A tryptophan sits on a helix at one side of this binding site, with phenylalanines nearby and a beta strand open to pairing. The target is a 3-hydroxylacyl-ACP dehydratase from Treponema, possibly just one domain of it, and our design is an 87-residue minibinder.

Here is the target: MTDDALPQQMDRSMIEKLLPHKGKMFLQDRITSYDPEANIICTEFDVKEDCIFYDVAAGGIPGWASFEIMAQGISALASIKRILRHDMTPPKSGVVLSVTDFSAAQSVFKKGEVLYMTVSEDCCVGNVYKYFCRLYLDRDKTDLKIQTNISVMEVDDIRGVLENNV

Here is the starting binder: LDEDKVETYNKIFDLSDGKTYDIVIKLQGKTATITINGGDEVVYEFTEEEVEEAEEIAEESDFDEEYVKVDYYLNLAAKQAMKLIEQ

Modelled complex:
Amino acid sequence: MTDDALPQQMDRSMIEKLLPHKGKMFLQDRITSYDPEANIICTEFDVKEDCIFYDVAAGGIPGWASFEIMAQGISALASIKRILRHDMTPPKSGVVLSVTDFSAAQSVFKKGEVLYMTVSEDCCVGNVYKYFCRLYLDRDKTDLKIQTNISVMEVDDIRGVLENNV
Amino acid sequence: LDEDKVETYNKIFDLSDGKTYDIVIKLQGKTATITINGGDEVVYEFTEEEVEEAEEIAEESDFDEEYVKVDYYLNLAAKQAMKLIEQ
């Protein structure tokens, strides 16, 4: 089906259906827009104690953790694209990656801050996809704090990564 | 598993101070091997608590349980790599 009902804005409960992550590993609170043809997605995350990266001594999360949050945005966009094209085949796993040209103006994001993110595909070479990622502290996206490239490699079978007999 | 596989992940960080880092993380079994800028390998063994948490997180996933587990281990390894860079 064409799924004309798939909304352009999604709350946490809707995004949970797009990603396999649950609980403290689930790092998406809102999708505010996406464009599957332009390969762009805008997401938001509320910094909170119930988060895998939360550091009590720092009162927040480290800035470097933002690349996992933005990577989940990449995964959400991929799921949206599969839904919109009615792709019934099993998804390929997207695995980690390089983080390059990382620019950070803030090393810790405090509890209560809202992170506003834009993720767009820049290019792909073979099975490696490069995304340009930006993180802001304001809805109007004028207070840029993180800018980086995240590359994701598609793999056919991820099961072998953790086996002892490598 | 038909093949003995270790996925090598190259990471390069530019921390806005003009420095960049070439970070290689190898996940194998329940360990991560980290190399920063071609230096000595640092082997990090995931703790029993971390392994148990990884299994719980994977079991709770709606689908693609193995992907979620690998992603969790990779984030733990990335955290260790960042600690090595910042010391």
């Amino acid at each position: 089906m064409t799924d004309d009902a798939l909304p352009q804005q999604m709350d946490r409960s809707m995004i949970e259906k797009l990603l396999p992550h649950k609980g403290k590993m689930f790092l998406q609170d809102r999708i505010t827009s996406y464009d599957p043809e332009a390969n762009i997605i805008c997401t938001e995350f509320d910094v909170k104690e119930d988060c895998i990266f939360y550091d009590v001594a720092a009162g927040g999360i480290p800035g470097w953790a933002s690349f996992e949050i933005m990577a989940q945005g990449i995964s959400a966009l991929a799921s949206i694209k599969r839904i919109l094209r009615h792709d019934m085949t099993p998804p390929k796993s997207g695995v980690v990656l390089s983080v390059t040209d990382f620019s950070a103006a803030q090393s810790v994001f405090k509890k209560g801050e809202v992170l506003y993110m834009t993720v767009s595909e820049d290019c792909c070479v073979g099975n490696v996809y490069k995304y340009f990622c930006r993180l802001y502290l304001d809805r109007d996206k004028t207070d840029l704090k993180i800018q980086t490239n995240i590359s994701v490699m598609e793999v056919d079978d991820i099961r072998g990564v953790l086996e002892n007999n490598v | 598993l038909d093949e003995d596989k270790v996925e090598t992940y190259n990471k390069i960080f530019d921390l806005s101070d003009g420095k960049t880092y070439d970070i290689v993380i190898k996940l194998q079994g329940k360990t991560a091997t980290i190399t920063i800028n071609g230096g000595d390998e640092v082997v990090y063994e995931f703790t029993e608590e971390e392994v148990e948490e990884a299994e719980e997180i994977a079991e709770e996933s709606d689908f693609d349980e193995e992907y979620v587990k690998v992603d969790y281990y990779l984030n733990l390894a990335a955290k260790q790599a960042m600690k090595l860079i910042e010391q």

Every structure and binding effect we discuss is a model's plausible guess, computed rather than measured.

That tryptophan is the target's W64, and the binder's M82 rests against it. The binder's first strand pairs with the target's V99 and F102, while its second helix reaches the target's M25, F53 and L162. We compare each mutant with the template, the best design so far.

## Mutant 1

Given F63L and D71S, the model would expect greatly diminished binding. In the template, loop residue F63 covers the target's L19 and P20, and helical D71 hydrogen-bonds to the target's H21. The mutant cannot be placed reliably, so we cannot tell which edit matters.

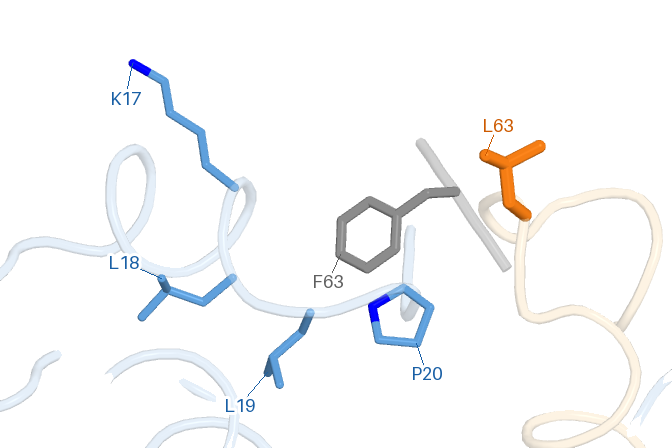
F63L near the target's L19 and P20, with the old side chain gray, the new one orange and target residues blue. In every panel, a dashed line is a polar contact in that particular model; only those that persist from model to model count as bonds in the text.

## Mutant 2

S16V and K79M on the target: a probable wash. On the second helix, M79 settles against the target's I52, F53 and W64, where lysine only grazed W64. But the binder moves, and V16 lacks serine's backbone bond to the target's F102. Gain and loss may cancel, and the template stays.

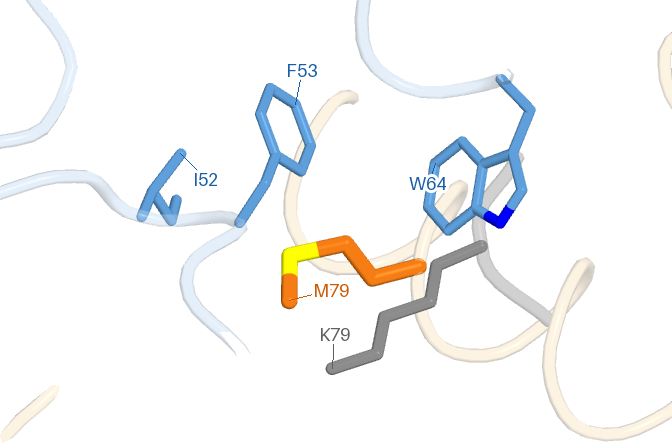
K79M beside the target's I52, F53 and W64.

## Mutant 3

With E7K and K11L, predicted engagement of the target intensifies greatly. Both lie on the first strand. K7 reaches the target's L162, where glutamate had no lasting partner, and L11 lies against the target's V96 and S98. The binder repositions, adding hydrogen bonds to the target's backbone at V96 and L97. Leucine plausibly suits this largely nonpolar stretch better than lysine. Both edits enter the template.

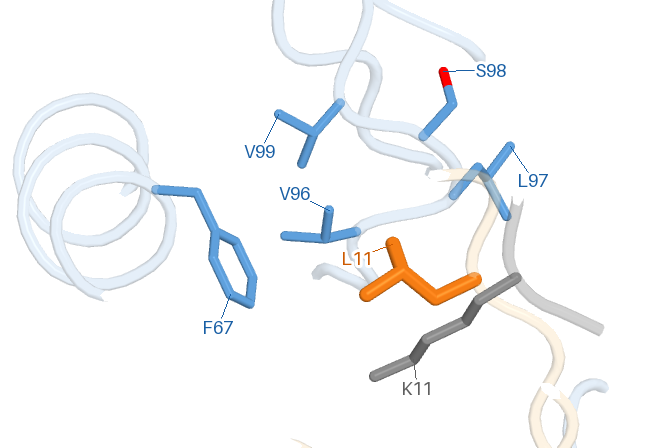
K11L along the target's V96 to V99, with the old binder overlaid on the new pose.

## Mutant 4

For this binder, L11Q, F13M and F63S are predicted to hinder binding. The binder docks differently. Q11 gives up leucine's contacts, S63 leaves the target's P20 patch, and M13 abandons phenylalanine's place among the target's W64, F67, V99 and F102. Losing nonpolar anchors is a likely cause.

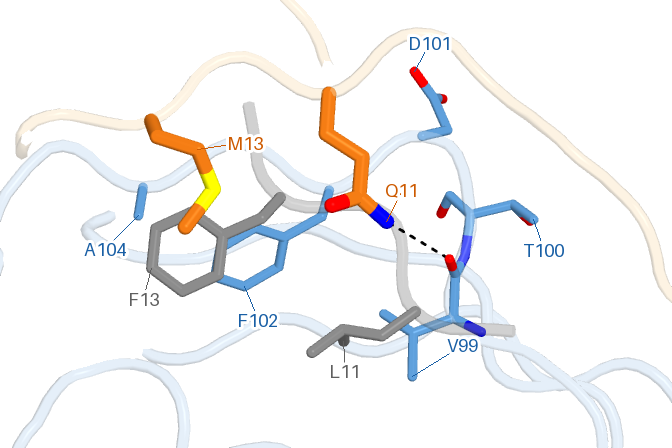
L11Q and F13M near the target's V99 to F102 and A104, with the old binder overlaid on the new pose.

## Mutant 5

Given D14S and F63D, the model would expect improved binding. S14 keeps the strand pairing and adds a hydrogen bond to the backbone of the target's D101. It also removes a negative charge near that aspartate, which may help. D63 loses phenylalanine's contacts, so that ring appears dispensable. We carry both edits forward.

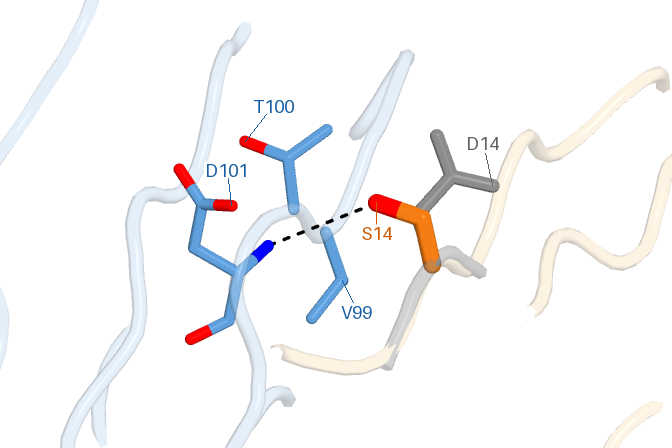
D14S beside the target's V99, T100 and D101.

## Mutant 6

S14T and S61Y on the target: probable impairment. In the loop, Y61 finds the target's P20, H21 and K22, which serine hardly reached. Yet T14 now pairs with the target's F102 and A104, giving up V99 and D101. The strand seems to slide, perhaps costing more than tyrosine gains.

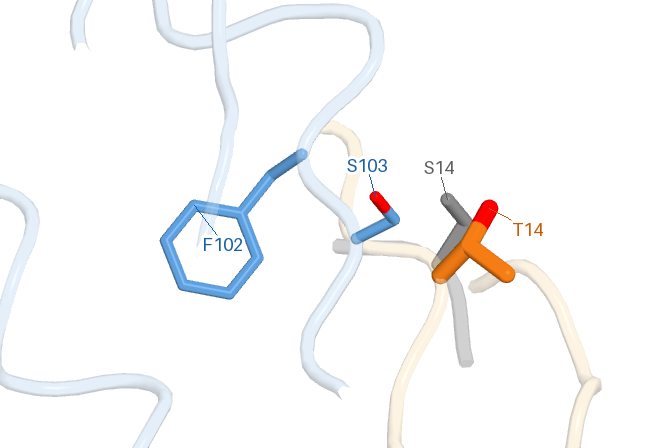
S14T near the target's F102 and S103, with the old binder overlaid on the new pose.

## Mutant 7

With K7R and S61A, predicted engagement wanes. In this template, K7 forms a salt bridge with the target's E163. Arginine keeps the charge and the contact with the target's L162, but loses that bridge as the strand pairing rearranges. A61, like serine, only brushes the target.

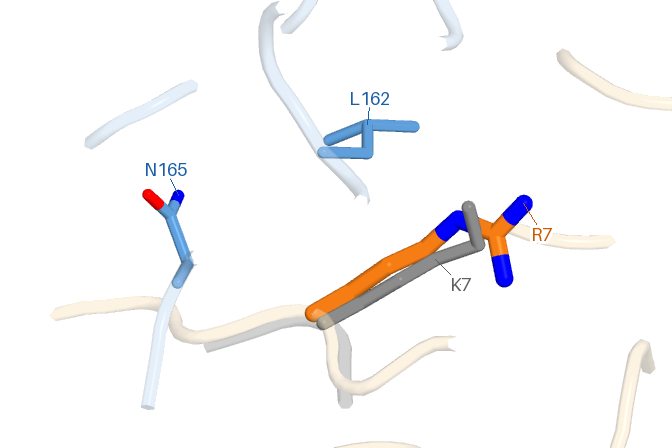
K7R near the target's L162 and N165, with the old binder overlaid on the new pose.

## Mutant 8

E53Y and Y67N are predicted to be binding-neutral. On the first helix, Y53 trades a salt bridge with the target's K24 for a bond to its backbone. On the second, N67 leaves the target's P20 and S93 but bonds to the backbone of I158. These exchanges may balance, and we keep the template.

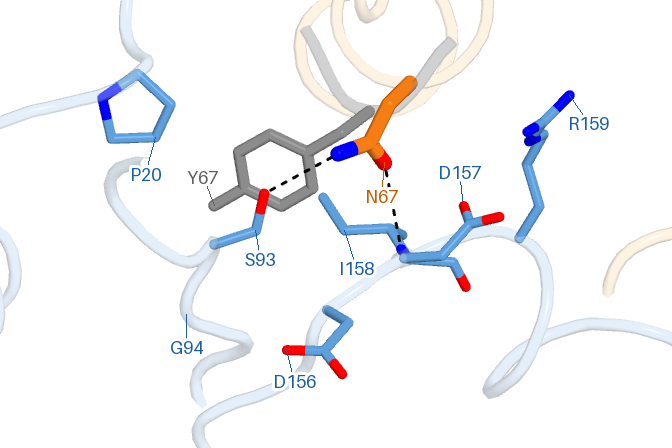
Y67N among the target's P20, S93, I158 and their neighbors.

## Mutant 9

Given L11K and L15G, the model would expect sharply diminished binding. K11 loses leucine's hold on the target's F67 and S98, and G15 all but lets go of the target's F102. Charge probably fits poorly at position 11, and flexible glycine may loosen the strand.

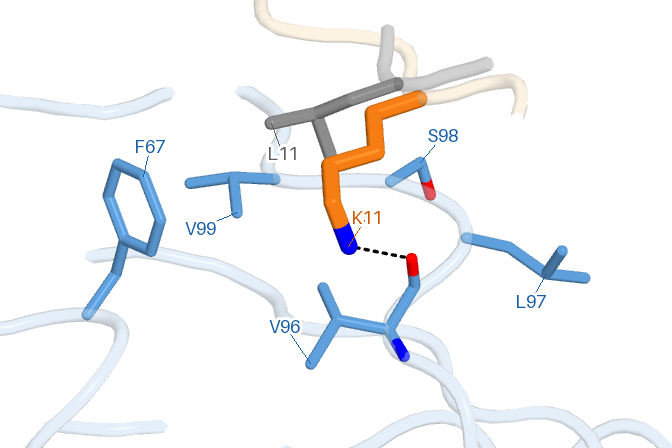
L11K beside the target's F67 and V96 to V99.

## Mutant 10

K5G, K7L and N75F on the target: probable impairment. Position 5 is marginal before and after. L7 touches the target's V161 and L162 but cannot form the E163 salt bridge. On the second helix, F75 keeps the target's F53 and gains W64, while leaving M25 and E68. The binder also moves, so blame is hard to assign.

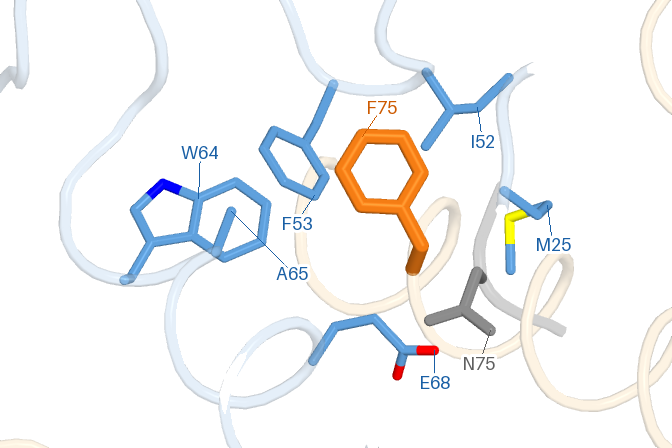
N75F among the target's M25, I52, F53, W64 and E68.

## Mutant 11

With Y9V, I12S and M82W, predicted engagement wanes. V9 loses tyrosine's contacts with the target's V95 and L162. S12 keeps the backbone bond to the target's V99 but drops the one to L97. W82 meets the target's W64, as methionine did. The smaller strand residues may explain why the binder resettles.

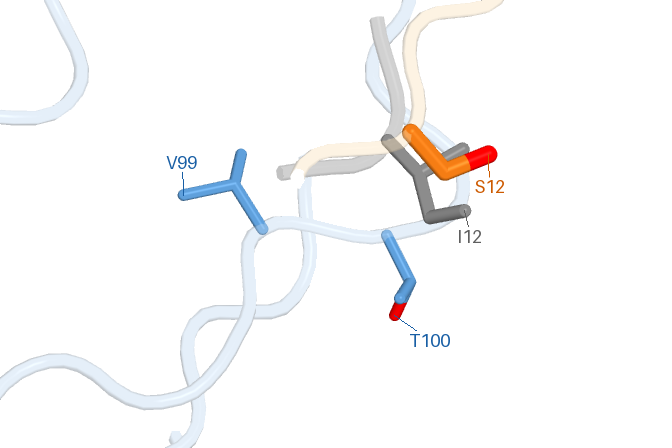
I12S beside the target's V99 and T100, with the old binder overlaid on the new pose.

## Mutant 12

For this binder, L15E and A78L are predicted to help binding. On the second helix, alanine scarcely reached the target's W64, whereas L78 nestles against both W64 and F67. That nonpolar fit plausibly outweighs E15 drawing away from the target's F102. Both edits join the template.

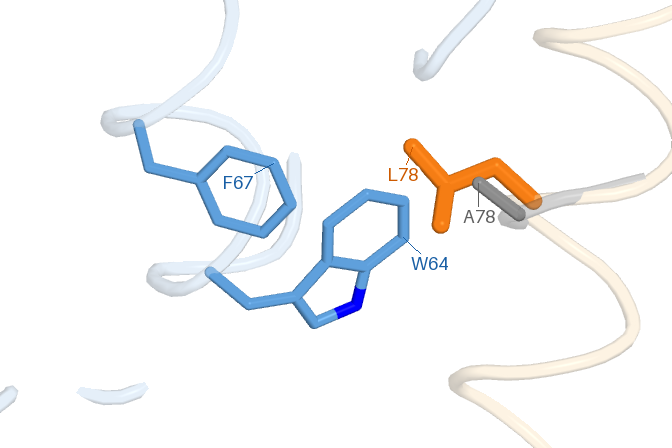
A78L beside the target's W64 and F67.

## Mutant 13

Given K19S and N75L, the model would expect diminished binding. Position 19, on the second strand, has no lasting target partner either way. L75 adds the target's F67 and E68 to asparagine's M25 and F53. But the binder shifts, separating its Y9 from the target's L162 and its L11 from S98, which may offset the gain.

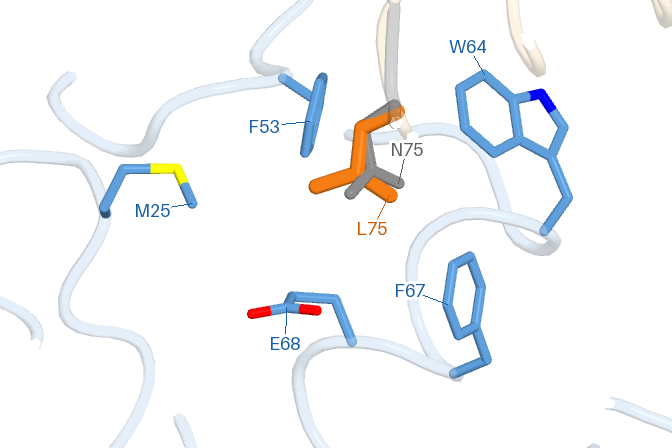
N75L among the target's M25, F53, F67 and E68, with the old binder overlaid on the new pose.

## Mutant 14

D63E and N75L on the target: probable impairment. Neither acid at position 63 holds the target. L75 gains the target's I52 and E68 but leaves F53. Possibly more important, the binder's L78 loses the target's W64, and its D71 loses the bond to the target's H21.

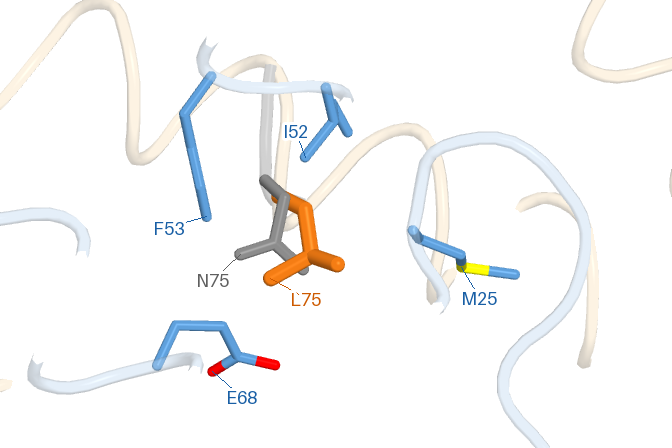
N75L among the target's M25, I52, F53 and E68.

## Mutant 15

With K69Q, L74F and N75L, predicted engagement intensifies. Neither Q69 nor F74 steadily touches the target, and their predecessors contributed little contact. L75 now spans the target's M25, I52, F53 and E68, while the binder's F13 gains W64. Since N75L also appears in mutants that lose ground, its value seems to depend on its companions, though the contacts do not show how. We keep all three edits.

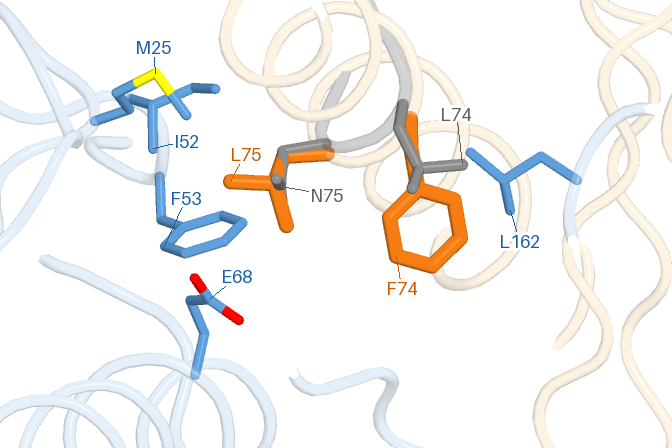
N75L and L74F with the target's M25, I52, F53, E68 and L162.

## What the target asks for

Mutant 15 is the best design overall, predicted to bind far better than the start. It carries E7K, K11L, D14S, L15E, F63D, K69Q, L74F, N75L and A78L.

Here is its sequence: LDEDKVKTYNLIFSESDGKTYDIVIKLQGKTATITINGGDEVVYEFTEEEVEEAEEIAEESDDDEEYVQVDYYFLLALKQAMKLIEQ

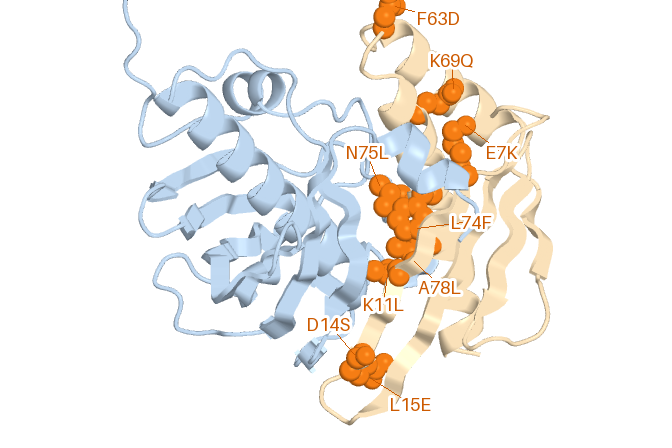
The whole final complex, with the target pale blue, the binder pale orange and side chains changed from the start as orange spheres.

Because the edits come in groups, each single-position preference is an inference. The predictions favor a binder strand paired along the target's L97 to F102, with nonpolar L11 and I12, aromatic F13 and small, polar S14. They favor the binder's K7 by the target's E163, and its Y9 against L162.

On the binder's second helix, they favor leucine at 78 against the target's W64 and F67 and, in suitable company, leucine at 75 against M25, I52 and F53. They disfavor mutants that put polar side chains at binder position 11, trim the strand's large side chains, or slide that strand along the target, even when new contacts appear elsewhere.